User: The target is an inositol monophosphatase family protein from Nocardioidaceae, possibly just one domain of it: MPLTTDAVMELMQSVAAEVITPRFRSLSQSQIHEKKPGDLVTVADREAEALLTRALQDAYPEAVILGEEHYAESPSLMGKFRAAGHGFTVDPVDGTKNFVNGSKDHAVMIAEVLDGVTVRGWIWQPEHGQAWVAERGGGVR

The starting binder is this nanobody: QVQLVESGGGLVQPGRSLRLSCAASGYTIRFFTLAWYRQAPGKQRELVASIGSGGDTNYADSVKGRFTISRDNGKNTVYLQMNSLKPEDTAVYYCNVRGSDYWGQGTQVTVSS

Modelled complex:
């Protein structure tokens, strides 16, 4: 594996510190967009996804990185993700409504998938300082 | 393609200084911990220094106070300033993105009177 589980967590924490945390309770209305009724996206979501996607793609050139916002713009990405056999899902601000409303209950989430099976998973909650990682056959910590 | 290229090694007398550089290409280092390792002939590779994405540093006891690790994310480069060099510092020095398979080819440092 090009990146250990801990290296991916460091990536998530560093990206969150750079582009998510500074915008917590600091967004202007122009930085918040409604894609569909009740479905929000912010500049923090978009920037975090771009940075996480770029770093994962550099480390895993043949993987398909399925970002939440990228998928919304290009739904065919799901087919590529399934066909590739190795991929990552990226949700840079799970709980965007909570984030916009100033709640600490939001998270960065990544999953690694091999041949349809999730093999590693990451959750980072910047405002709670809580991290969870899981590996297939290795438990949760 | 990811590459890490070390430079700055050489032959120096005890008490002198060297500055090592490690330039990364094909990969941004700004979100990761960077480390310098060294390996002397017949010995295991050992951690010398590390610097986190937030700038926190850690050093092996044998080099504390003499070596300084630093990073320049804009140049995608990590440095090791080595002062007061001793013969026991003789080794091949490698840079590494911690938690990855990305290693440089190494640069030789030889400290001899």
């Amino acid at each position: 594996m090009p990146l250990t589980t801990d290296a991916v967590m460091e990536l998530m924490q560093s990206v969150a510190a750079e582009v998510i945390t500074p915008r917590f309770r600091s967004l202007s209305q122009s930085q918040i967009h409604e894609k569909k009724p009740g479905d929000l996206v912010t500049v923090a979501d978009r920037e975090a996804e771009a940075l996480l996607t770029r770093a994962l793609q550099d480390a895993y050139p043949e993987a398909v990185i399925l970002g939440e916002e990228h998928y919304a713009e290009s739904p065919s990405l799901m087919g590529k993700f399934r066909a590739a056999g190795h991929g990552f899902t990226v949700d840079p601000v799970d709980g965007t409504k909570n984030f916009v409303n100033g709640s600490k209950d939001h998270a960065v989430m990544i999953a690694e998938v091999l041949d349809g099976v999730t093999v590693r998973g990451w959750i980072w909650q910047p405002e709670h300082g809580q991290a969870w990682v899981a590996e297939r056959g290795g438990g949760v910590r | 393609q990811v590459q890490l290229v070390e430079s700055g090694g050489g032959l120096v007398q005890p008490g002198r200084s060297l500055r090592l550089s490690c330039a990364a290409s094909g990969y941004t280092i700004r979100f990761f911990t960077l480390a310098w390792y060294r390996q002397a002939p017949g010995k295991q590779r050992e951690l010398v220094a590390s610097i986190g994405s937030g700038g926190d540093t850690n050093y092996a006891d044998s080099v504390k106070g003499r070596f300084t690790i630093s990073r320049d994310n804009g140049k995608n480069t990590v440095y090791l300033q080595m002062n007061s060099l001793k013969p026991e510092d003789t080794a091949v020095y490698y840079c590494n993105v911690r938690g990855s398979d990305y290693w440089g080819q190494g640069t030789q440092v030889t400290v001899s009177s």

Where do they meet?

Expert: The site combines the target's N-terminal loop, M1 to T4, with helical residues from A7 to E18 and at L51, D58 and A59. All structures and binding effects discussed here are computed, not measured.

In the binder's CDR1, Y27 rests on target D58, R30 forms a salt bridge with target E18, and F31 and F32 cover a largely hydrophobic patch around target L11. Binder T33, along with S53 in CDR2, hydrogen bonds to target E10. In CDR3, G99, D101 and Y102 hydrogen bond to the target backbone at T4, P2 and A59, respectively. Numbering is sequential along each chain and follows no antibody scheme.

User: Is binding to the target enhanced by the F31M variant?

Expert: No, it is predicted to be diminished. Binder F31 lies against target L11, S14, V15 and L51, whereas the methionine variant has no reliable placement. A flexible chain may cover this patch less well than a flat ring.

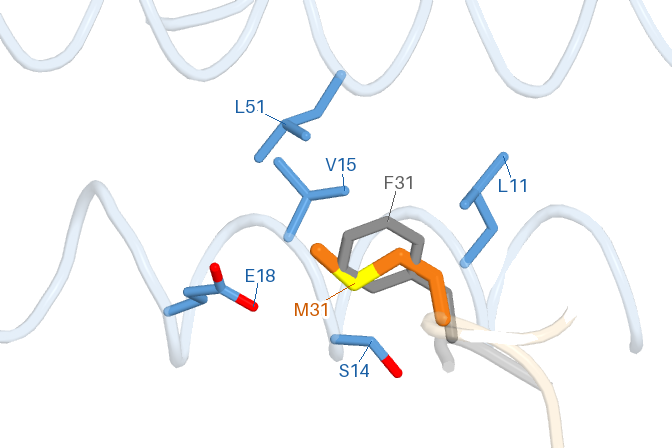
F31M beside target L11, S14, V15, E18 and L51, with the old side chain gray, the new one orange and target residues blue. Each close-up shows one of several predicted models, with close polar atoms joined by dashes; the text follows the consensus of the predictions, so the two can differ.

User: If G99I+S100G were the only difference from the starting design, would binding remain the same?

Expert: No, predicted binding would decrease sharply. Binder G99 pairs its backbone with that of target T4, while S100 grazes target P2 and L3. The variant cannot be placed with confidence. Isoleucine may crowd the backbone pairing, and the new glycine may loosen CDR3.

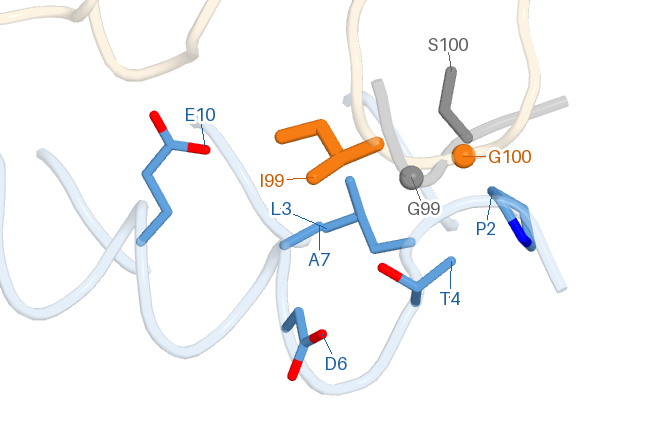
G99I+S100G near target P2, L3, T4 and A7.

User: With T33R+G99Q, is binding tightened or loosened?

Expert: Greatly loosened, by the look of the prediction. Binder T33 holds target E10 through both backbone and side chain, and G99 holds target T4. No dependable complex emerges with the replacements. Arginine could complement glutamate's charge, but either long side chain may be too bulky here.

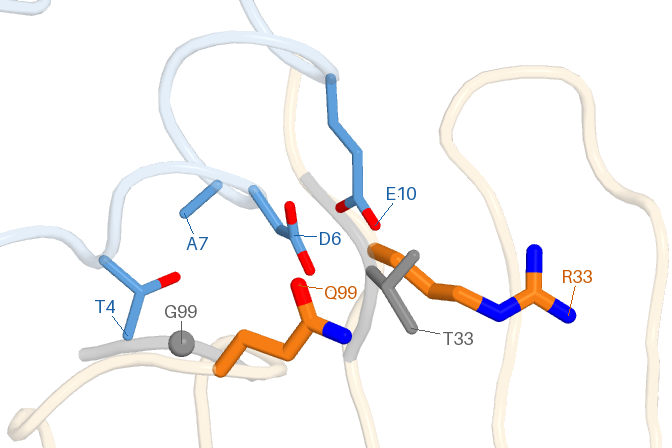
T33R+G99Q with target T4, D6, A7 and E10.

User: Does F31L+F32N favour binding or disfavour it?

Expert: It strongly disfavours predicted binding. Both binder rings cover target L11, with F32 also reaching L3, and without them the binding geometry is uncertain. A smaller leucine and a polar asparagine probably offer too little hydrophobic surface.

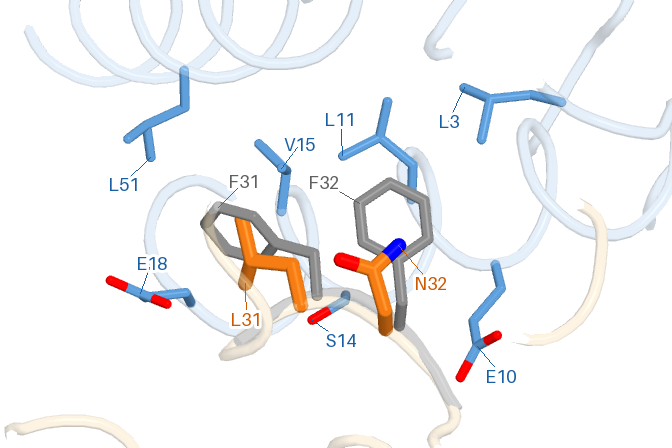
F31L+F32N laid onto the earlier design's pose, near target L3, L11, V15 and L51.

User: Does Y102F enhance binding?

Expert: Yes, predicted binding is enhanced, and this variant becomes the current lead. Binder Y102 hydrogen bonds to the backbone of target A59. F102 gives up that bond and packs against target P2 and A59, while binder D101 gains a hydrogen bond to the backbone of target M1. A plain ring seems to suit the nonpolar proline and alanine better.

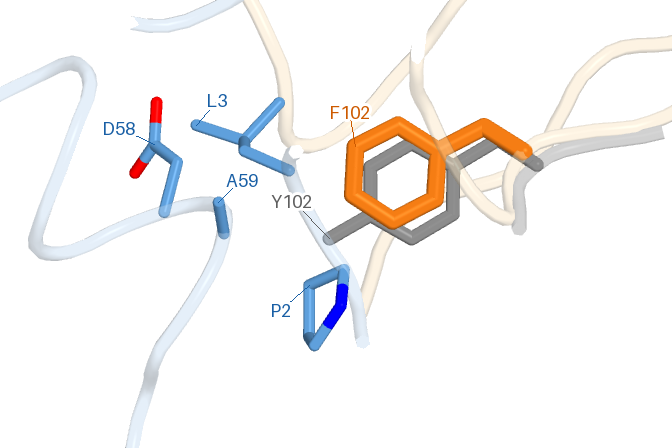
Y102F beside target P2, L3, D58 and A59.

User: If G99V were the only difference from the current lead, would binding remain the same?

Expert: No, it is expected to fall steeply. In the lead, binder G99 uses its backbone to hydrogen bond with target T4, and valine leaves no trustworthy pose. This mutation isolates position 99 and agrees with the isoleucine and glutamine variants. Close approach to T4 may require glycine's small size or its unusual backbone angles.

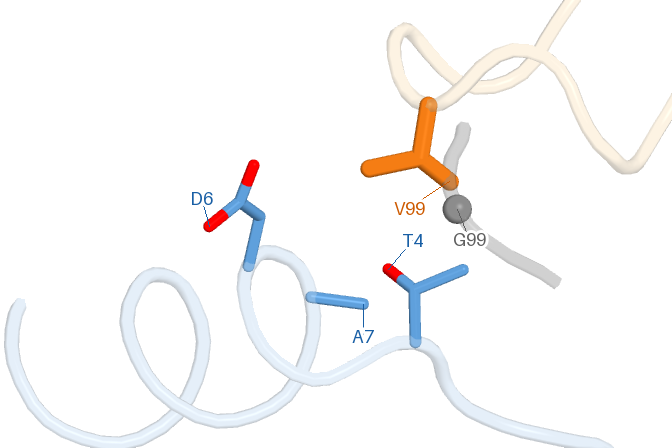
G99V near target T4, D6 and A7.

User: With F31Y+R98K, is binding tightened or loosened?

Expert: Tightened, according to the prediction, so both mutations join Y102F in the current lead. Binder Y31 keeps the ring's packing on target L11, S14, V15, E18 and L51, adding a hydrogen bond to E18 and another from its own backbone to S14. In CDR3, K98 only brushes target A7, as R98 does. Binder F32 loses its packing on target L3, and D101 its bond to target M1. Tyrosine's new bonds are a plausible explanation, but the two mutations are not tested separately.

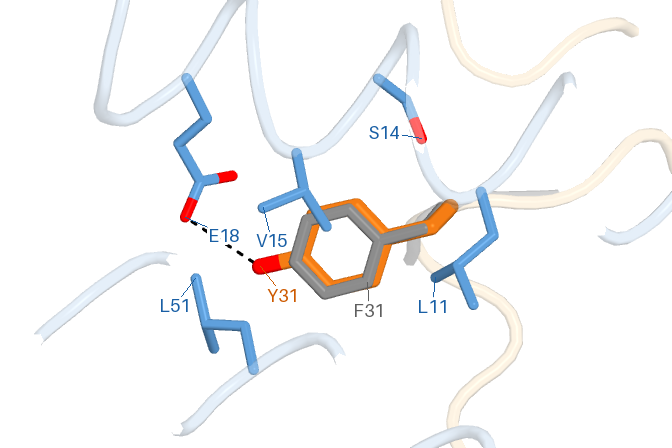
F31Y among target L11, S14, V15, E18 and L51.

User: Does F32A+S100L favour binding or disfavour it?

Expert: It heavily disfavours modelled binding. Alanine removes the binder ring lying on target L11, and leucine enlarges a residue that just skims target P2 and L3. With no convincing pose, lost packing and crowding in CDR3 both remain possible causes.

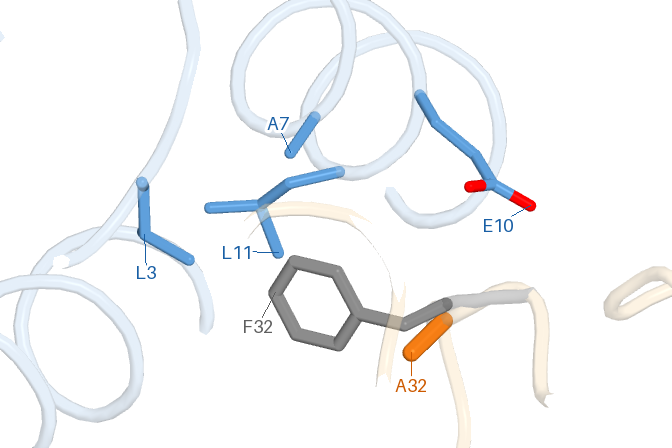
F32A laid onto the earlier design's pose, with target L3, A7, E10 and L11.

User: Is binding enhanced by F102R?

Expert: No, it is predicted to be diminished. Binder F102 sits against target P2 and A59, whereas R102 lies on M1. Binder V2 and Y27 also pick up target M1, and F32 regains target L3, but D101 loses its backbone pairing with target P2. A charged side chain seems a poor substitute in this nonpolar spot, despite the added contacts.

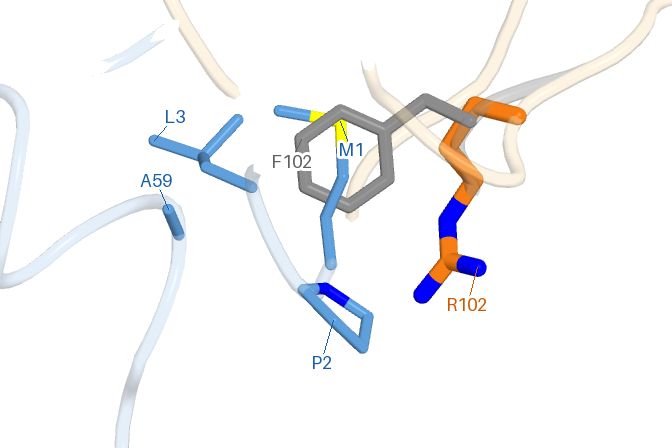
F102R with target M1, P2, L3 and A59.

User: If the current lead carried R30N+F32Y, would binding remain the same?

Expert: No, computed binding would decrease greatly. Binder R30's salt bridge to target E18 disappears, and N30 finds no lasting contact. Y32 still covers target L11, but binder Y27 leaves target D58 and Y31 leaves target L51. New packing of binder S53 on target E10 and a restored bond from D101 to target M1 do not appear to compensate. Losing the charge pair may be costly, though the added hydroxyl could also contribute.

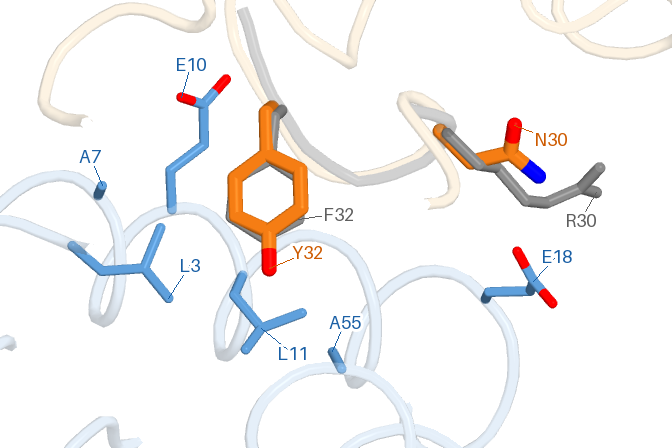
R30N+F32Y near target L3, E10, L11 and E18.

User: Does T33L tighten or loosen binding?

Expert: It loosens it considerably in the prediction. Binder T33 hydrogen bonds to target E10 through backbone and side chain, while L33 hardly reaches it. Binder Y31 also loses its backbone bond to target S14. The carboxylate of E10 appears to need a small polar partner, and leucine has no hydroxyl to offer.

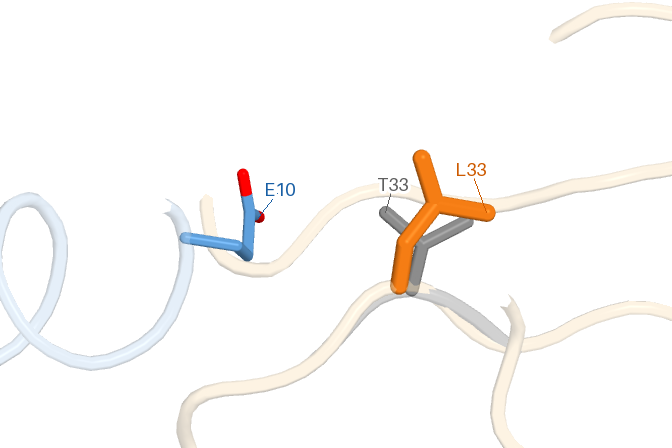
T33L beside target E10.

User: Does Y27K+S100M favour binding or disfavour it?

Expert: It is predicted to disfavour it strongly. Binder Y27 rests on target D58 and A59, but K27 makes no stable contact, even with acidic D58. Binder T28 instead packs on target R54 and A55 and hydrogen bonds to D58. M100 gains packing on target L3, yet binder D101 and F102 both lose their hold on target P2. Disturbing that CDR3 anchor may outweigh the gains, whichever mutation is responsible.

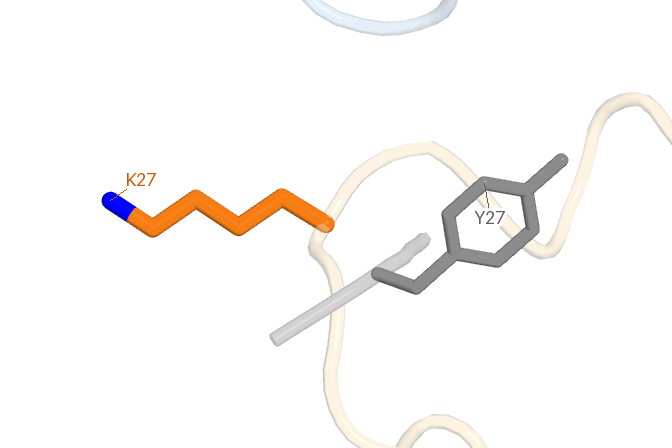
Y27K with the old binder laid onto the new pose and no target residue close enough to draw.

User: Is binding enhanced by the K98G variant?

Expert: No, predicted binding is greatly diminished. Binder K98 makes only glancing contact with target A7, yet the glycine variant has no reliable pose. The contacts do not explain this. Perhaps the residue supports the shape of CDR3, which glycine would make more flexible.

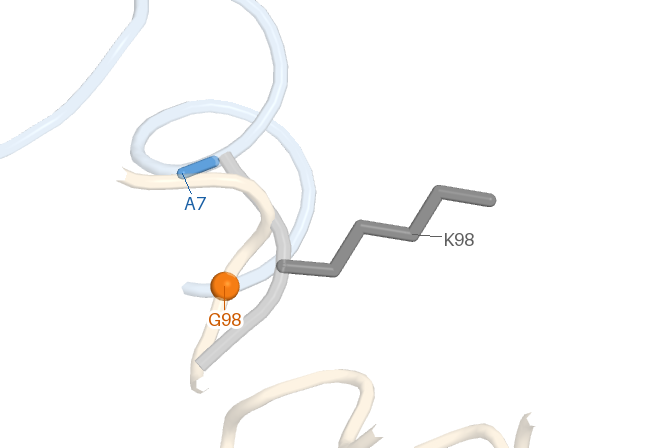
K98G laid onto the earlier design's pose, near target A7.

User: If F32A+D101N were the only difference from the current lead, would binding remain the same?

Expert: No, a large decrease is predicted. Binder F32 covers target L11, and D101 packs and pairs backbones with target P2. The variant's placement is unresolved. Asparagine could in principle keep a backbone bond, so suspicion falls on F32A, although that mutation never appears alone.

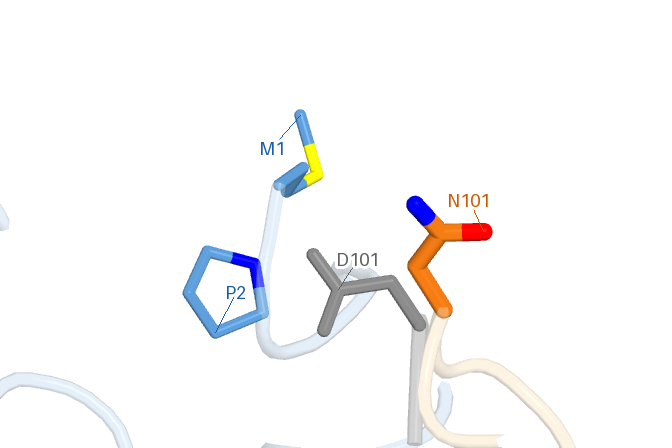
D101N laid onto the earlier design's pose, beside target M1 and P2.

User: With Y27I+R30K, is binding tightened or loosened?

Expert: Tightened, by the look of the model, and both mutations enter the current lead. Binder I27 only grazes target D58, giving up tyrosine's packing on D58 and A59, while K30 preserves the salt bridge to target E18. Binder F32 regains target L3, and S53 packs on target E10. The loops may settle better around the centre of the site, but neither mutation can be credited alone.

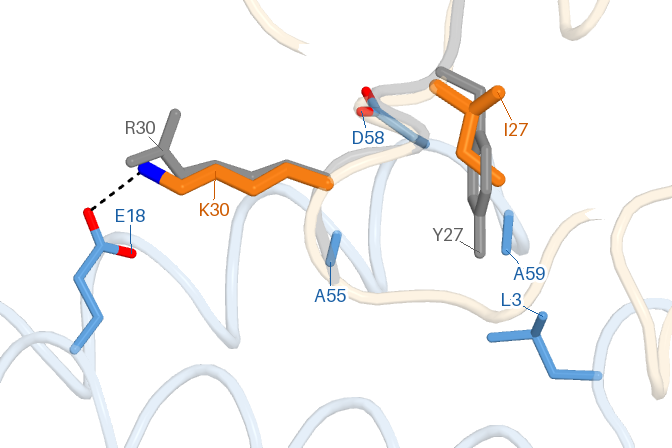
Y27I+R30K with target L3, E18, A55, D58 and A59.

User: Does D101Y favour binding or disfavour it?

Expert: It disfavours predicted binding. Binder Y101 packs on target M1 and P2 and pairs backbones with P2, just as D101 does in the lead, so the contacts leave the decline unexplained.

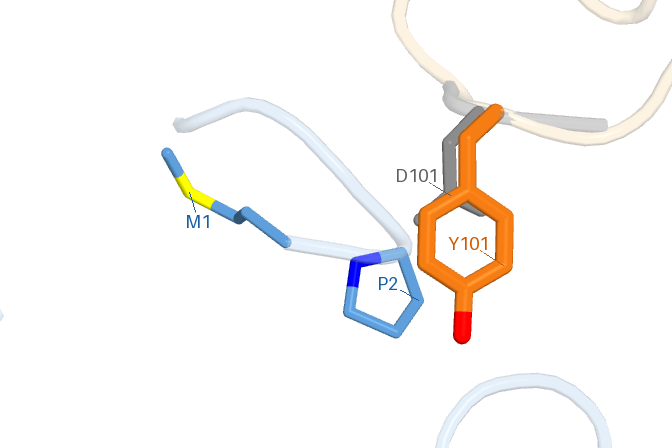
D101Y beside target M1 and P2.

User: Is binding enhanced by S100N+F102W?

Expert: No, it is computed to be much diminished. Where binder S100 skims the target's N-terminal loop, N100 packs on P2 and L3 and hydrogen bonds to the T4 backbone. W102 adds target L3 to P2 and A59, and F32 gains target A7. However, binder G99 loses its backbone pairing with target T4, and Y31 its packing on target E18 and L51. The larger residues may win local contacts by shifting the binder off more valuable ones.

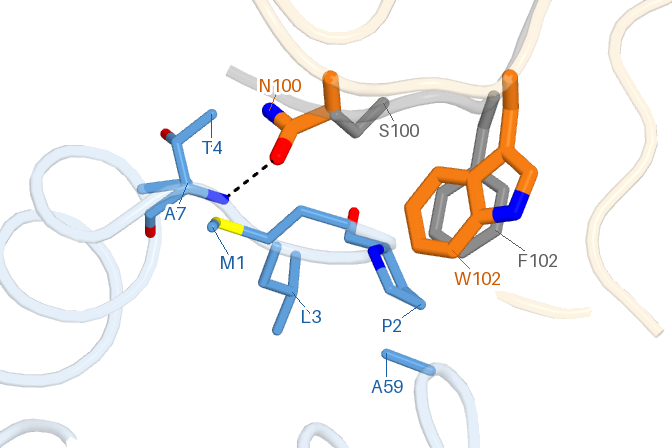
S100N+F102W near target P2, L3, T4, A7 and A59.

User: Which design is best overall?

Expert: The lead carrying Y27I+R30K+F31Y+R98K+Y102F. It is predicted to bind far better than the starting design, and its interface is modelled with confidence.

Its sequence is: QVQLVESGGGLVQPGRSLRLSCAASGITIKYFTLAWYRQAPGKQRELVASIGSGGDTNYADSVKGRFTISRDNGKNTVYLQMNSLKPEDTAVYYCNVKGSDFWGQGTQVTVSS

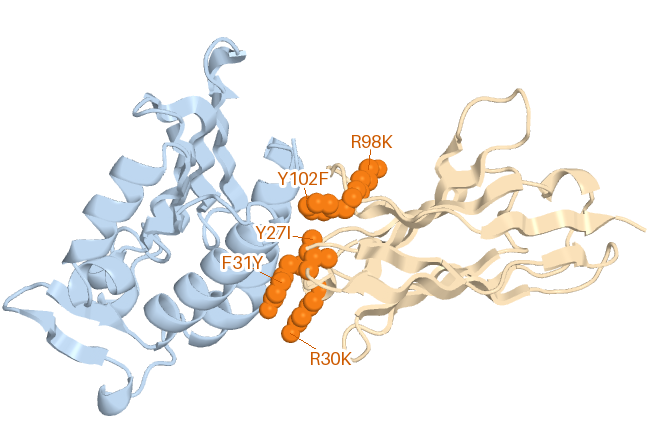
The whole final complex, with the target pale blue, the binder pale orange and side chains that differ from the start as orange spheres.

User: What does this target want from a binder?

Expert: Along the target's helices, the predictions favour a positive residue at binder position 30 to pair with target E18, and an aromatic ring at 31 over target L11, V15 and L51, where tyrosine can also bond to E18. They favour keeping binder F32 against target L3 and L11, and the small hydroxyl residues T33 and S53 around target E10. Position 27 need not be aromatic, since isoleucine serves alongside K30.

At the target's N-terminal loop, they favour backbone pairing from binder G99 to target T4 and from D101 to target P2, with phenylalanine at 102 against target P2 and A59. Binder position 98 accommodates lysine or arginine.

Single mutations argue against methionine at 31, leucine at 33, glycine at 98, valine at 99, tyrosine at 101 and arginine at 102. Paired mutations suggest, less directly, avoiding loss of the charge at 30 or the ring at 32, and added bulk at 99 or 100. Extra contacts do not improve predicted binding in the variants that sacrifice a CDR3 backbone pairing.